# Mutating an antibody Fv against an Lrp/AsnC ligand binding domain

The target was an Lrp/AsnC ligand binding domain-containing protein from Tateyamaria omphalii. Its site was a largely acidic surface of helices and adjoining loops.

Target sequence: MTTCVFIQIRCRPGSTYKVAEEIALREIHSELYSTSGDYDLLTKVYIPEGQDVGKYINDELLDIEGIERSLTTMTFKVF

Starting Fv: VH: EVKLQESGGGLVQPGGSLKLSCATSGFNIEEANLYWVRQTPEKRLEWVAYIVYVFGYIYYPDTVKGRFTISRDNAKNTLYLQMSRLKSEDTAMYYCARFLFPYNRSYWGQGTTVTVSS VL: DIVLTQSPSSLSASLGDTITITCHASQNVNNRLSWYQQKPGNIPKLLIYKASNLQTGVPSRFSGSGSGTGFTLTISSLQPEDIATYYCQQSRQSPRTFGGGTKLEIK

A model of the two together, with the target as the first chain:
Amino acid sequence: MTTCVFIQIRCRPGSTYKVAEEIALREIHSELYSTSGDYDLLTKVYIPEGQDVGKYINDELLDIEGIERSLTTMTFKVF
Amino acid sequence: EVKLQESGGGLVQPGGSLKLSCATSGFNIEEANLYWVRQTPEKRLEWVAYIVYVFGYIYYPDTVKGRFTISRDNAKNTLYLQMSRLKSEDTAMYYCARFLFPYNRSYWGQGTTVTVSS
Amino acid sequence: DIVLTQSPSSLSASLGDTITITCHASQNVNNRLSWYQQKPGNIPKLLIYKASNLQTGVPSRFSGSGSGTGFTLTISSLQPEDIATYYCQQSRQSPRTFGGGTKLEIK
């Protein structure tokens, strides 16, 4: 019932810790990591039952100041 | 069943120190963001410290930075605010609080009064 | 920090009136604006979240509107138990900030 997604977040230069702090203050993530490469943060989010995944992420996460882009990876099954 | 209860307030002279406690129950303090908020005699609400459990990040506004220290004792389920070099403008009701987003809930203790006067 | 400016700072009204309280944010907060009520001697209580959503157990005579930088709390059919100080709070970004408060009295 609850959908699990992983979201990679690219932050404006110098904004990564402020973005991470805001994610943590919203308490919508289950896991949050800094990462190397083209993205700066990786967060695991459980989408509440009955919510549109795209709308929930847009409404609850992507309005944070300092996010330049994001990539959401849906999950379907744990092996 | 989330409960917060402050203690340790009192009358203190300027330059003095005081340590506030906030007993918590109904949640895992180690995985919680926690706040100290004060309300001045003029009824303004101001936060004075918070701790973000991710990274262990601690924030203080400039008005208290260097004078106040937030900490927690996970074994005792207790949040602390150590206040030093107190000023008359620190006189307030001090609340311990937990805000839960996305559940749109706030939990506040009943407050403990700190009075700084000579 | 995002500064919230409430207007008016105090207000006196009669039972049955409809009143409005405004909150102006120094930066765009989208819809991440909450309203709290603090009755004398009590702790603050959440009334409205995300600008316009009524919290469970709050009477429907309370409503909120606005987005971006301008927000309004409306109380219709004013009751004696509505004597309180009302605060707005933004949760768009860190640090969270409060408005200066609006004291409501019933004359």

Binder residues are marked HC (heavy chain) or LC (light chain) and numbered sequentially along each chain; unmarked residues belong to the target. All structures and outcomes came from comparing computed models, and none was measured.

At the start, the HC loops lay against A20, E21, A24, L25 and E27, while basic LC residues met E22, E60, D63 and E65. Each mutant was built from, and compared with, the best design so far, called the incumbent.

## Mutant 1

The HC mutations were Y to E at position 35, Y to N at 50 and F to Y at 101, with LC S to E at 91. Both original tyrosines had packed against L25, and HC Y50 had also hydrogen-bonded to E21. The other two residues had been marginal contacts.

In the model, the set appeared detrimental to binding. Neither tyrosine replacement packed on L25, and adding carboxylates near an acidic site was probably unhelpful too.

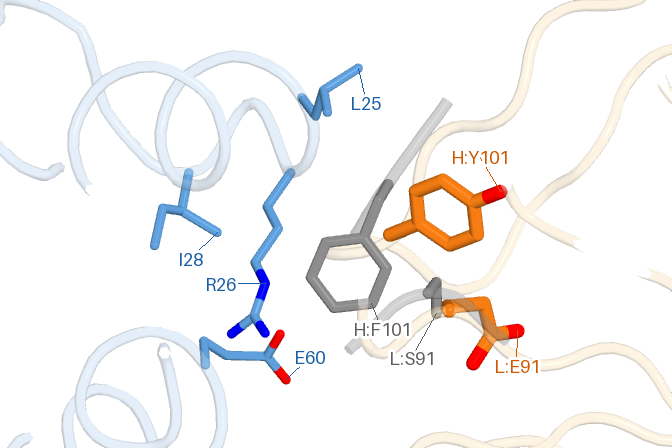
HC F to Y at 101 and LC S to E at 91 near L25, R26, I28 and E60, with old side chains gray, new ones orange and target residues blue. These views use one predicted model apiece and draw its polar contacts as dashes; the text goes by what most predictions agree on, which may be fewer bonds.

## Mutant 2

HC F to W at position 101, which had grazed R26, joined LC R to Y at 92 and R to E at 96. LC R92 had formed a salt bridge with E65; LC R96 had paired with E22 and leaned on L25.

Applied to this binder, the mutations were predicted to harm binding. Both salt bridges vanished, and LC E96 found no stable partner, plausibly because E22 repelled it.

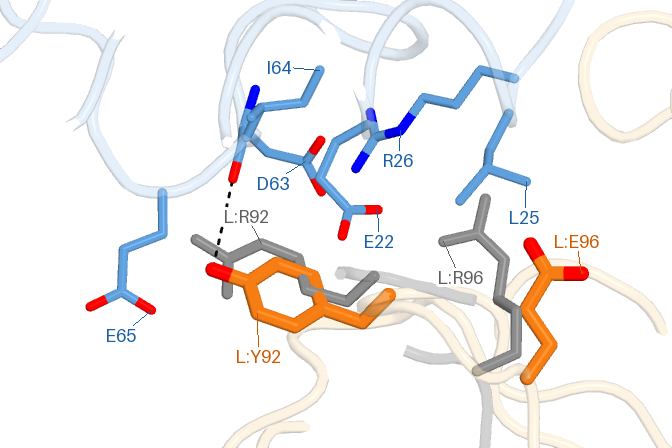
LC R to Y at 92 and R to E at 96 near E22, L25, R26, D63 and E65.

## Mutant 3

HC V to P at position 52 accompanied LC N to F at 30 and R to W at 32. HC V52 had touched L25, LC N30 had hydrogen-bonded to D63, and LC R32 had formed salt bridges with E60 and D63.

These mutations were expected to lower affinity sharply. No reliable complex emerged, so the cause was uncertain: aromatics may have suited the acidic patch poorly, or proline may have distorted CDR-H2.

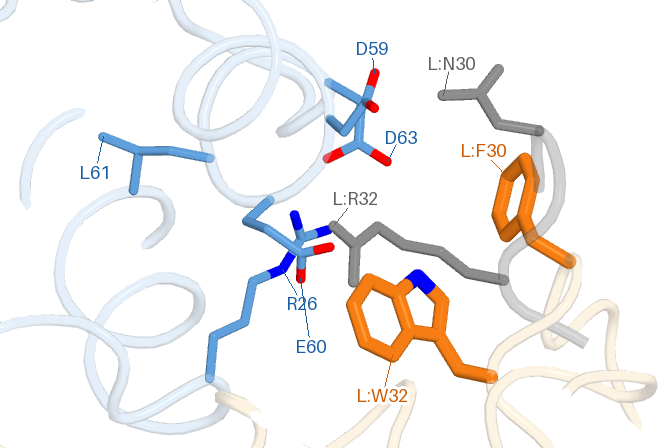
LC R to W at 32 and N to F at 30 with R26, D59, E60 and D63.

## Mutant 4

The sole mutation was HC Y to R at position 57, where the ring had rested against E21.

With this engineered in, the target was predicted to find the Fv a looser partner. The arginine gained a salt bridge to E21, but HC Y50 lost its hydrogen bond there and HC Y35 left L25. The contacts did not fully explain the decline.

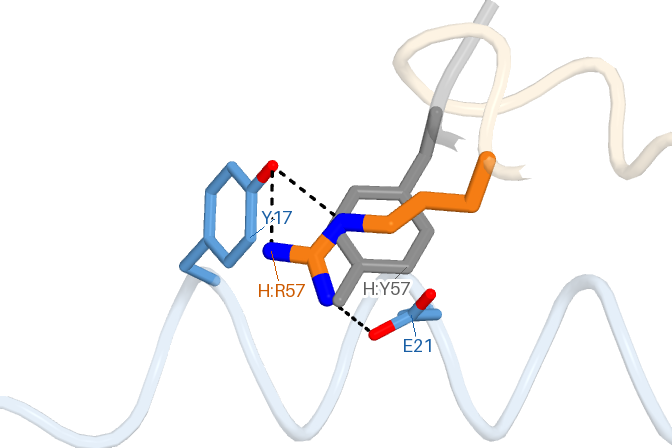
HC Y to R at 57 beside Y17 and E21.

## Mutant 5

The HC received Y to L at position 50, Y to G at 57 and F to I at 101; the LC received S to T at 94. HC Y50, HC Y57 and LC S94 had all contacted E21, while HC F101 had skirted R26.

The combination appeared detrimental to modelled binding. HC L50 still packed on L25, HC I101 met R26, and LC T94 turned to E22 and L25. Thinner coverage of E21 may have mattered, although HC Y59 picked up a hydrogen bond to it.

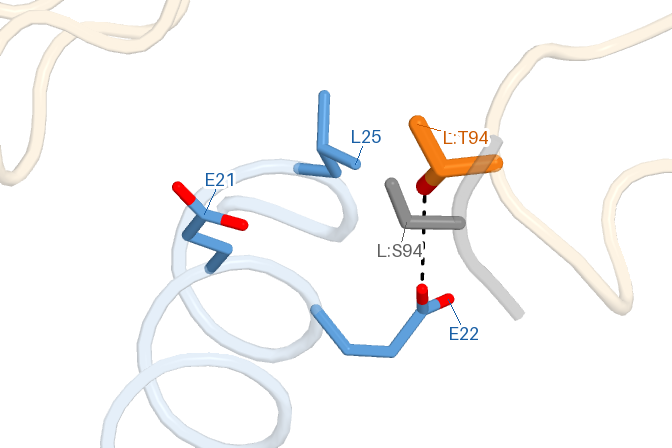
LC S to T at 94 near E21, E22 and L25.

## Mutant 6

LC R to K at position 92 replaced a residue that had bonded to E65 and the D63 backbone.

Applied alone, it was predicted to be neutral for binding. The lysine lost the salt bridge but kept the backbone bond, packed against D63 and hydrogen-bonded to R26 through its own backbone, apparently an even trade.

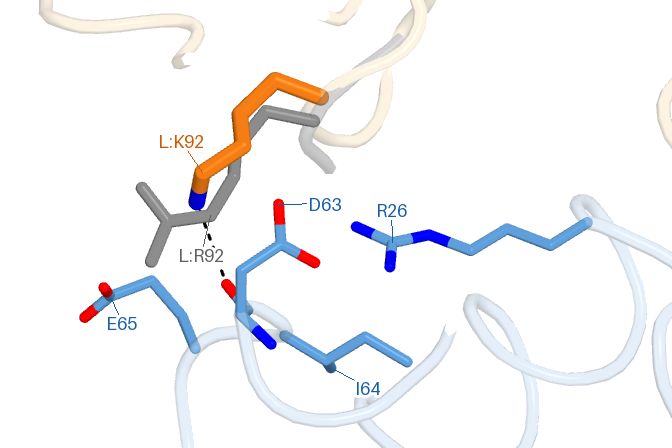
LC R to K at 92 among R26, D63, I64 and E65.

## Mutant 7

HC F to Y at positions 55 and 101 came with LC R to N at 92 and Q to L at 93. HC F55 had packed on A20 and LC R92 had held D63 and E65; the others had been peripheral.

The mutant was expected to have lower affinity. HC Y55 moved to Y17, and LC N92 scarcely reached the target, suggesting that a short, neutral side chain served poorly there.

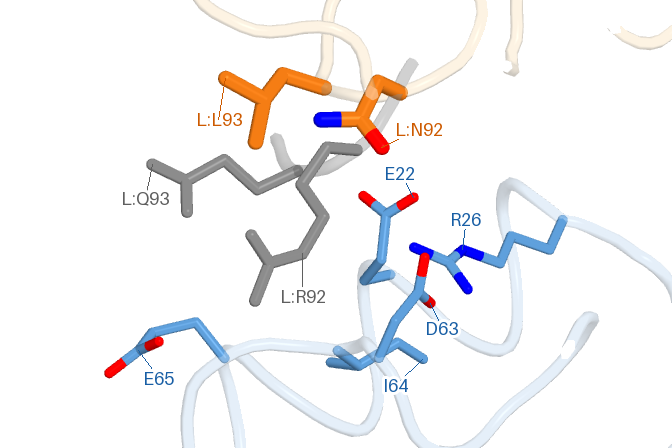
LC R to N at 92 and Q to L at 93 near E22, R26, D63 and E65.

## Mutant 8

HC V to D at position 54 and L to R at 100 were combined with LC R to Y at 96. HC V54 had touched A24 and HC L100 had brushed E27. LC R96 had contacted E22 and L25, close to the like-charged R26.

So modified, the Fv was predicted to be a tighter partner, and it became the incumbent. HC D54 hydrogen-bonded to H29, and HC R100 formed a salt bridge with E27. LC Y96 hydrogen-bonded to E22 and packed on L25 without placing a positive charge near R26. Any of these could have contributed.

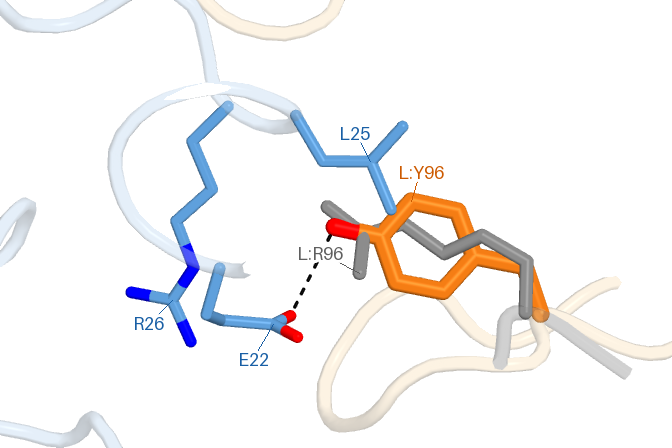
LC R to Y at 96 beside E22, L25 and R26.

## Mutant 9

HC F to Y at position 55 added a hydroxyl to a ring now lying against A20, A24 and L32.

It appeared inconsequential for predicted binding. The tyrosine kept no lasting contact, so that packing was perhaps dispensable.

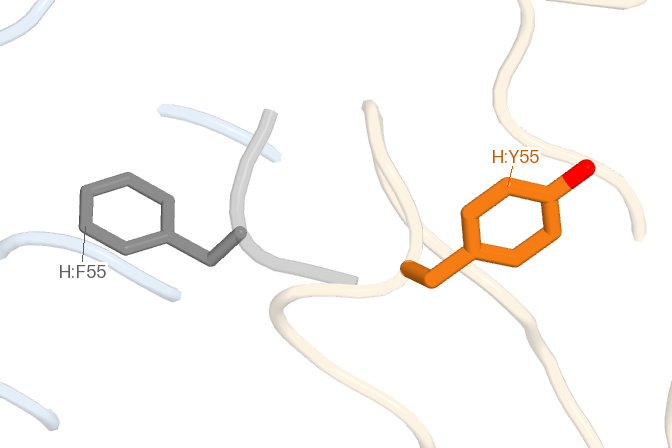
HC F to Y at 55, with the old binder laid onto the new pose and no target residue close enough to draw.

## Mutant 10

The mutations were HC Y to F at position 50, Y to A at 53 and F to M at 55, with LC S to Y at 94. The HC residues had met L25, the edge of H29 and the A20 patch, respectively. LC S94 had hydrogen-bonded to K18 and E22.

Applied together, they were predicted to be severely detrimental, and the Fv could not be placed with confidence. Crowding at LC 94 was one possible cause.

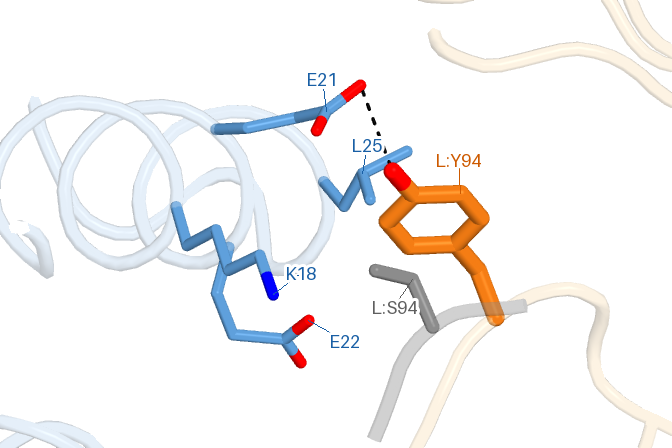
LC S to Y at 94 with K18, E21, E22 and L25.

## Mutant 11

HC Y to E at position 50 replaced a ring that had packed against L25.

This mutation was expected to lower affinity. The glutamate only grazed L25, and LC S94 lost some hydrogen bonding. A carboxylate was probably ill suited to a leucine surrounded by acids.

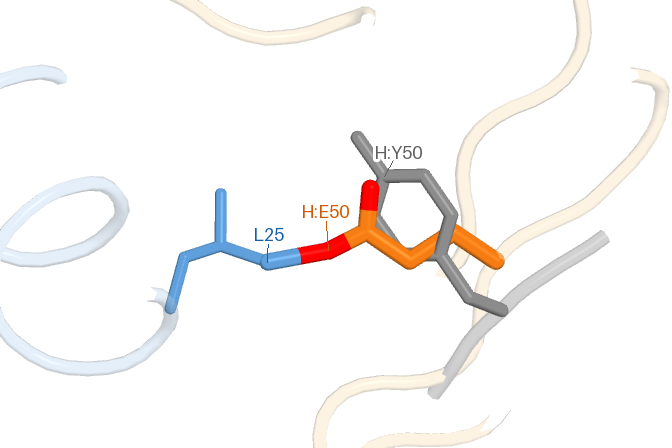
HC Y to E at 50 beside L25.

## Mutant 12

HC P to K at position 102 altered a CDR-H3 residue that had lain against R26 and E27.

With the lysine installed, the target was predicted to find the Fv a tighter partner, making this the incumbent. HC K102 and HC R100 packed on E27, and the HC F101 backbone hydrogen-bonded to it, while HC N33 let go. The lysine formed no salt bridge, so a freer loop or general charge attraction may have been responsible.

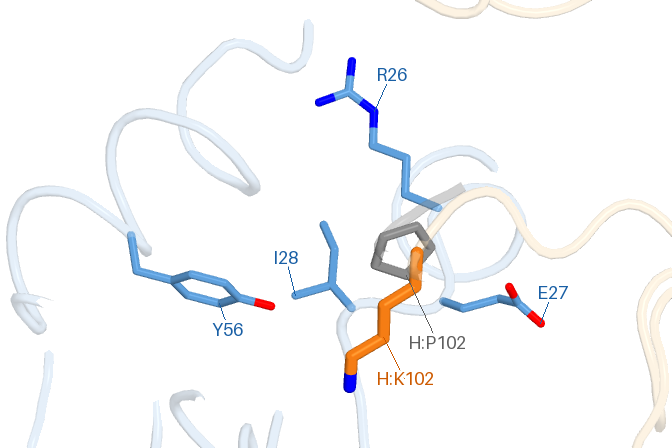
HC P to K at 102 near R26, E27, I28 and Y56.

## Mutant 13

HC N to Y at position 104 enlarged a residue that had made no stable contact.

In the model, it appeared inconsequential for binding. The ring just reached E60, suggesting that this position lay at the rim.

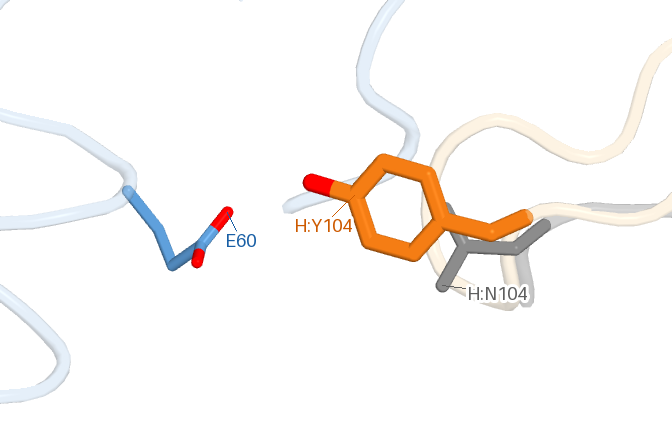
HC N to Y at 104 near E60.

## Mutant 14

The LC received R to N at position 32, S to K at 91 and Y to F at 96. LC R32 had paired with E60 and D63, LC S91 had been marginal, and LC Y96 had contacted E22 and L25.

Applied to the incumbent, these were predicted to be detrimental. LC N32 made only a hydrogen bond to D63, LC K91 added little, and LC F96 kept L25 but lost E22. The missing polar interactions were the likely cost.

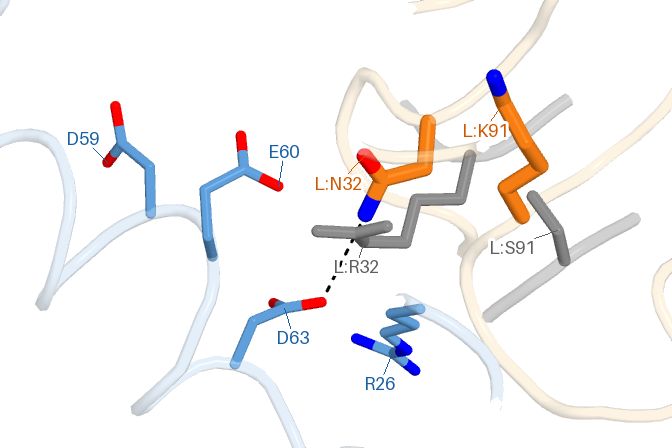
LC R to N at 32 and S to K at 91 near R26, D59, E60 and D63.

## Mutant 15

LC R to Q at position 32 alone removed the charge that had engaged E60 and D63.

It was expected to lower affinity. Glutamine made only glancing contacts, implying that the arginine's salt bridges outweighed any repulsion from nearby R26.

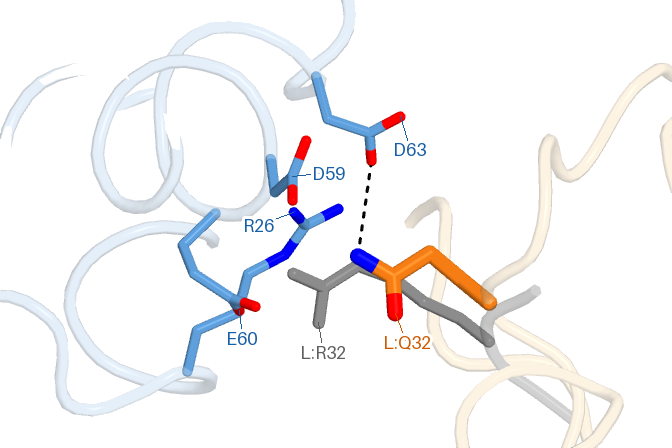
LC R to Q at 32 near R26, D59, E60 and D63.

## Mutant 16

HC F to L at position 55 and F to Q at 101 joined LC R to H at 32. The old residues had contacted A24, E27 and the E60 and D63 pair, respectively.

These changes were predicted to give the target a looser partner. HC L55 shifted to E21 and HC Q101 to R26, and CDR-H3 lost packing on E27. LC H32 reached D63 without a salt bridge, probably another inadequate substitute for arginine.

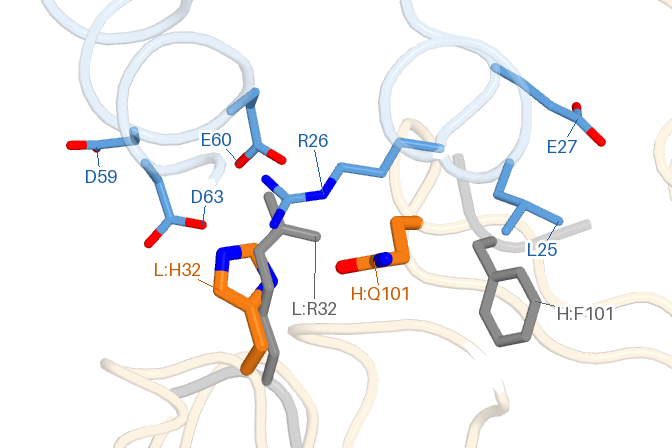
LC R to H at 32 and HC F to Q at 101 near R26, E27, E60 and D63.

## Mutant 17

HC F to W at position 55 and Y to A at 57 accompanied LC R to K at 92 and Q to S at 93. HC F55 had touched A24, and HC Y57 had covered Y17, A20 and E21. LC R92 had bonded to R26, D63 and E65, while LC Q93 had brushed E22.

The set appeared beneficial to predicted binding and became the incumbent. HC W55 spread across A20, E21 and A24, perhaps using room vacated at HC 57, where alanine made no stable contact. LC K92 retained the E65 salt bridge and packed on D63; LC S93 stayed peripheral. No single mutation could be credited.

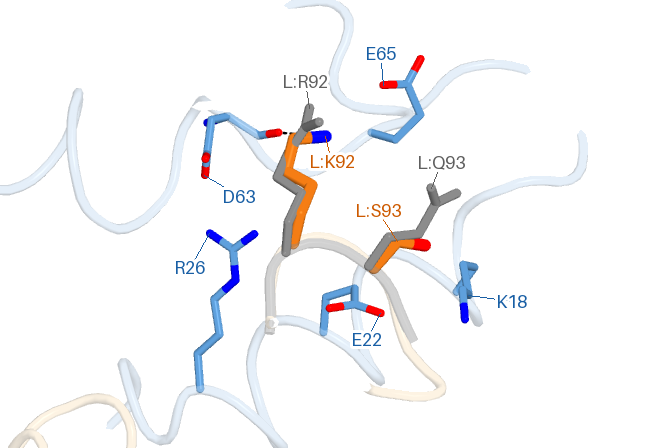
LC R to K at 92 and Q to S at 93 near K18, E22, R26, D63 and E65.

## The resulting design

Mutant 17 was the best overall, with a confidently modelled interface and far better predicted binding than the starting Fv. It retained the mutations of mutants 8 and 12 alongside its own.

Final Fv: VH: EVKLQESGGGLVQPGGSLKLSCATSGFNIEEANLYWVRQTPEKRLEWVAYIVYDWGAIYYPDTVKGRFTISRDNAKNTLYLQMSRLKSEDTAMYYCARFRFKYNRSYWGQGTTVTVSS VL: DIVLTQSPSSLSASLGDTITITCHASQNVNNRLSWYQQKPGNIPKLLIYKASNLQTGVPSRFSGSGSGTGFTLTISSLQPEDIATYYCQQSKSSPYTFGGGTKLEIK

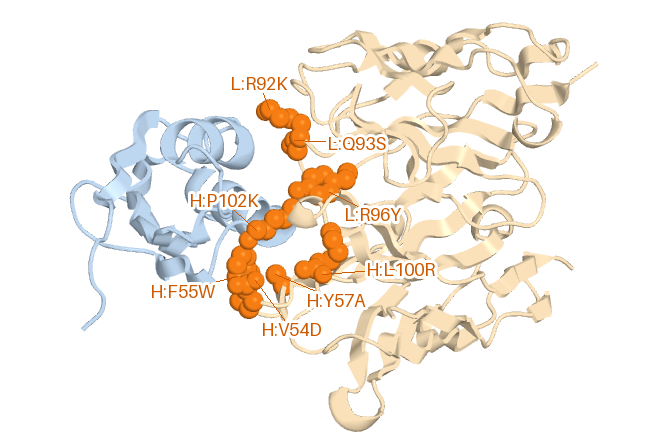
The final complex, with the target pale blue, the binder pale orange and side chains that differ from the start as orange spheres.

## What the predictions favored

The predictions favored basic side chains facing the target's acids: arginine at LC 32 for E60 and D63, lysine at LC 50 for E60, and lysine or arginine at LC 92 for D63 and E65. At E27, they favored lysine over proline at HC 102, alongside HC R100.

Around L25, they favored tyrosines at HC 50 and LC 96, which combined packing with hydrogen bonds to E21 and E22. The small, polar LC S94 bonded to K18, E21 and E22. HC D54 at H29, and HC W55 over A20 and A24 with alanine at HC 57, also featured, though these were supported only in combination.

The changes to avoid were replacing LC R32 or HC Y50 and bringing carboxylates toward E21, E22 and L25. Extra positive charge was not favored everywhere: arginine at HC 57 gained a salt bridge yet lowered predicted affinity.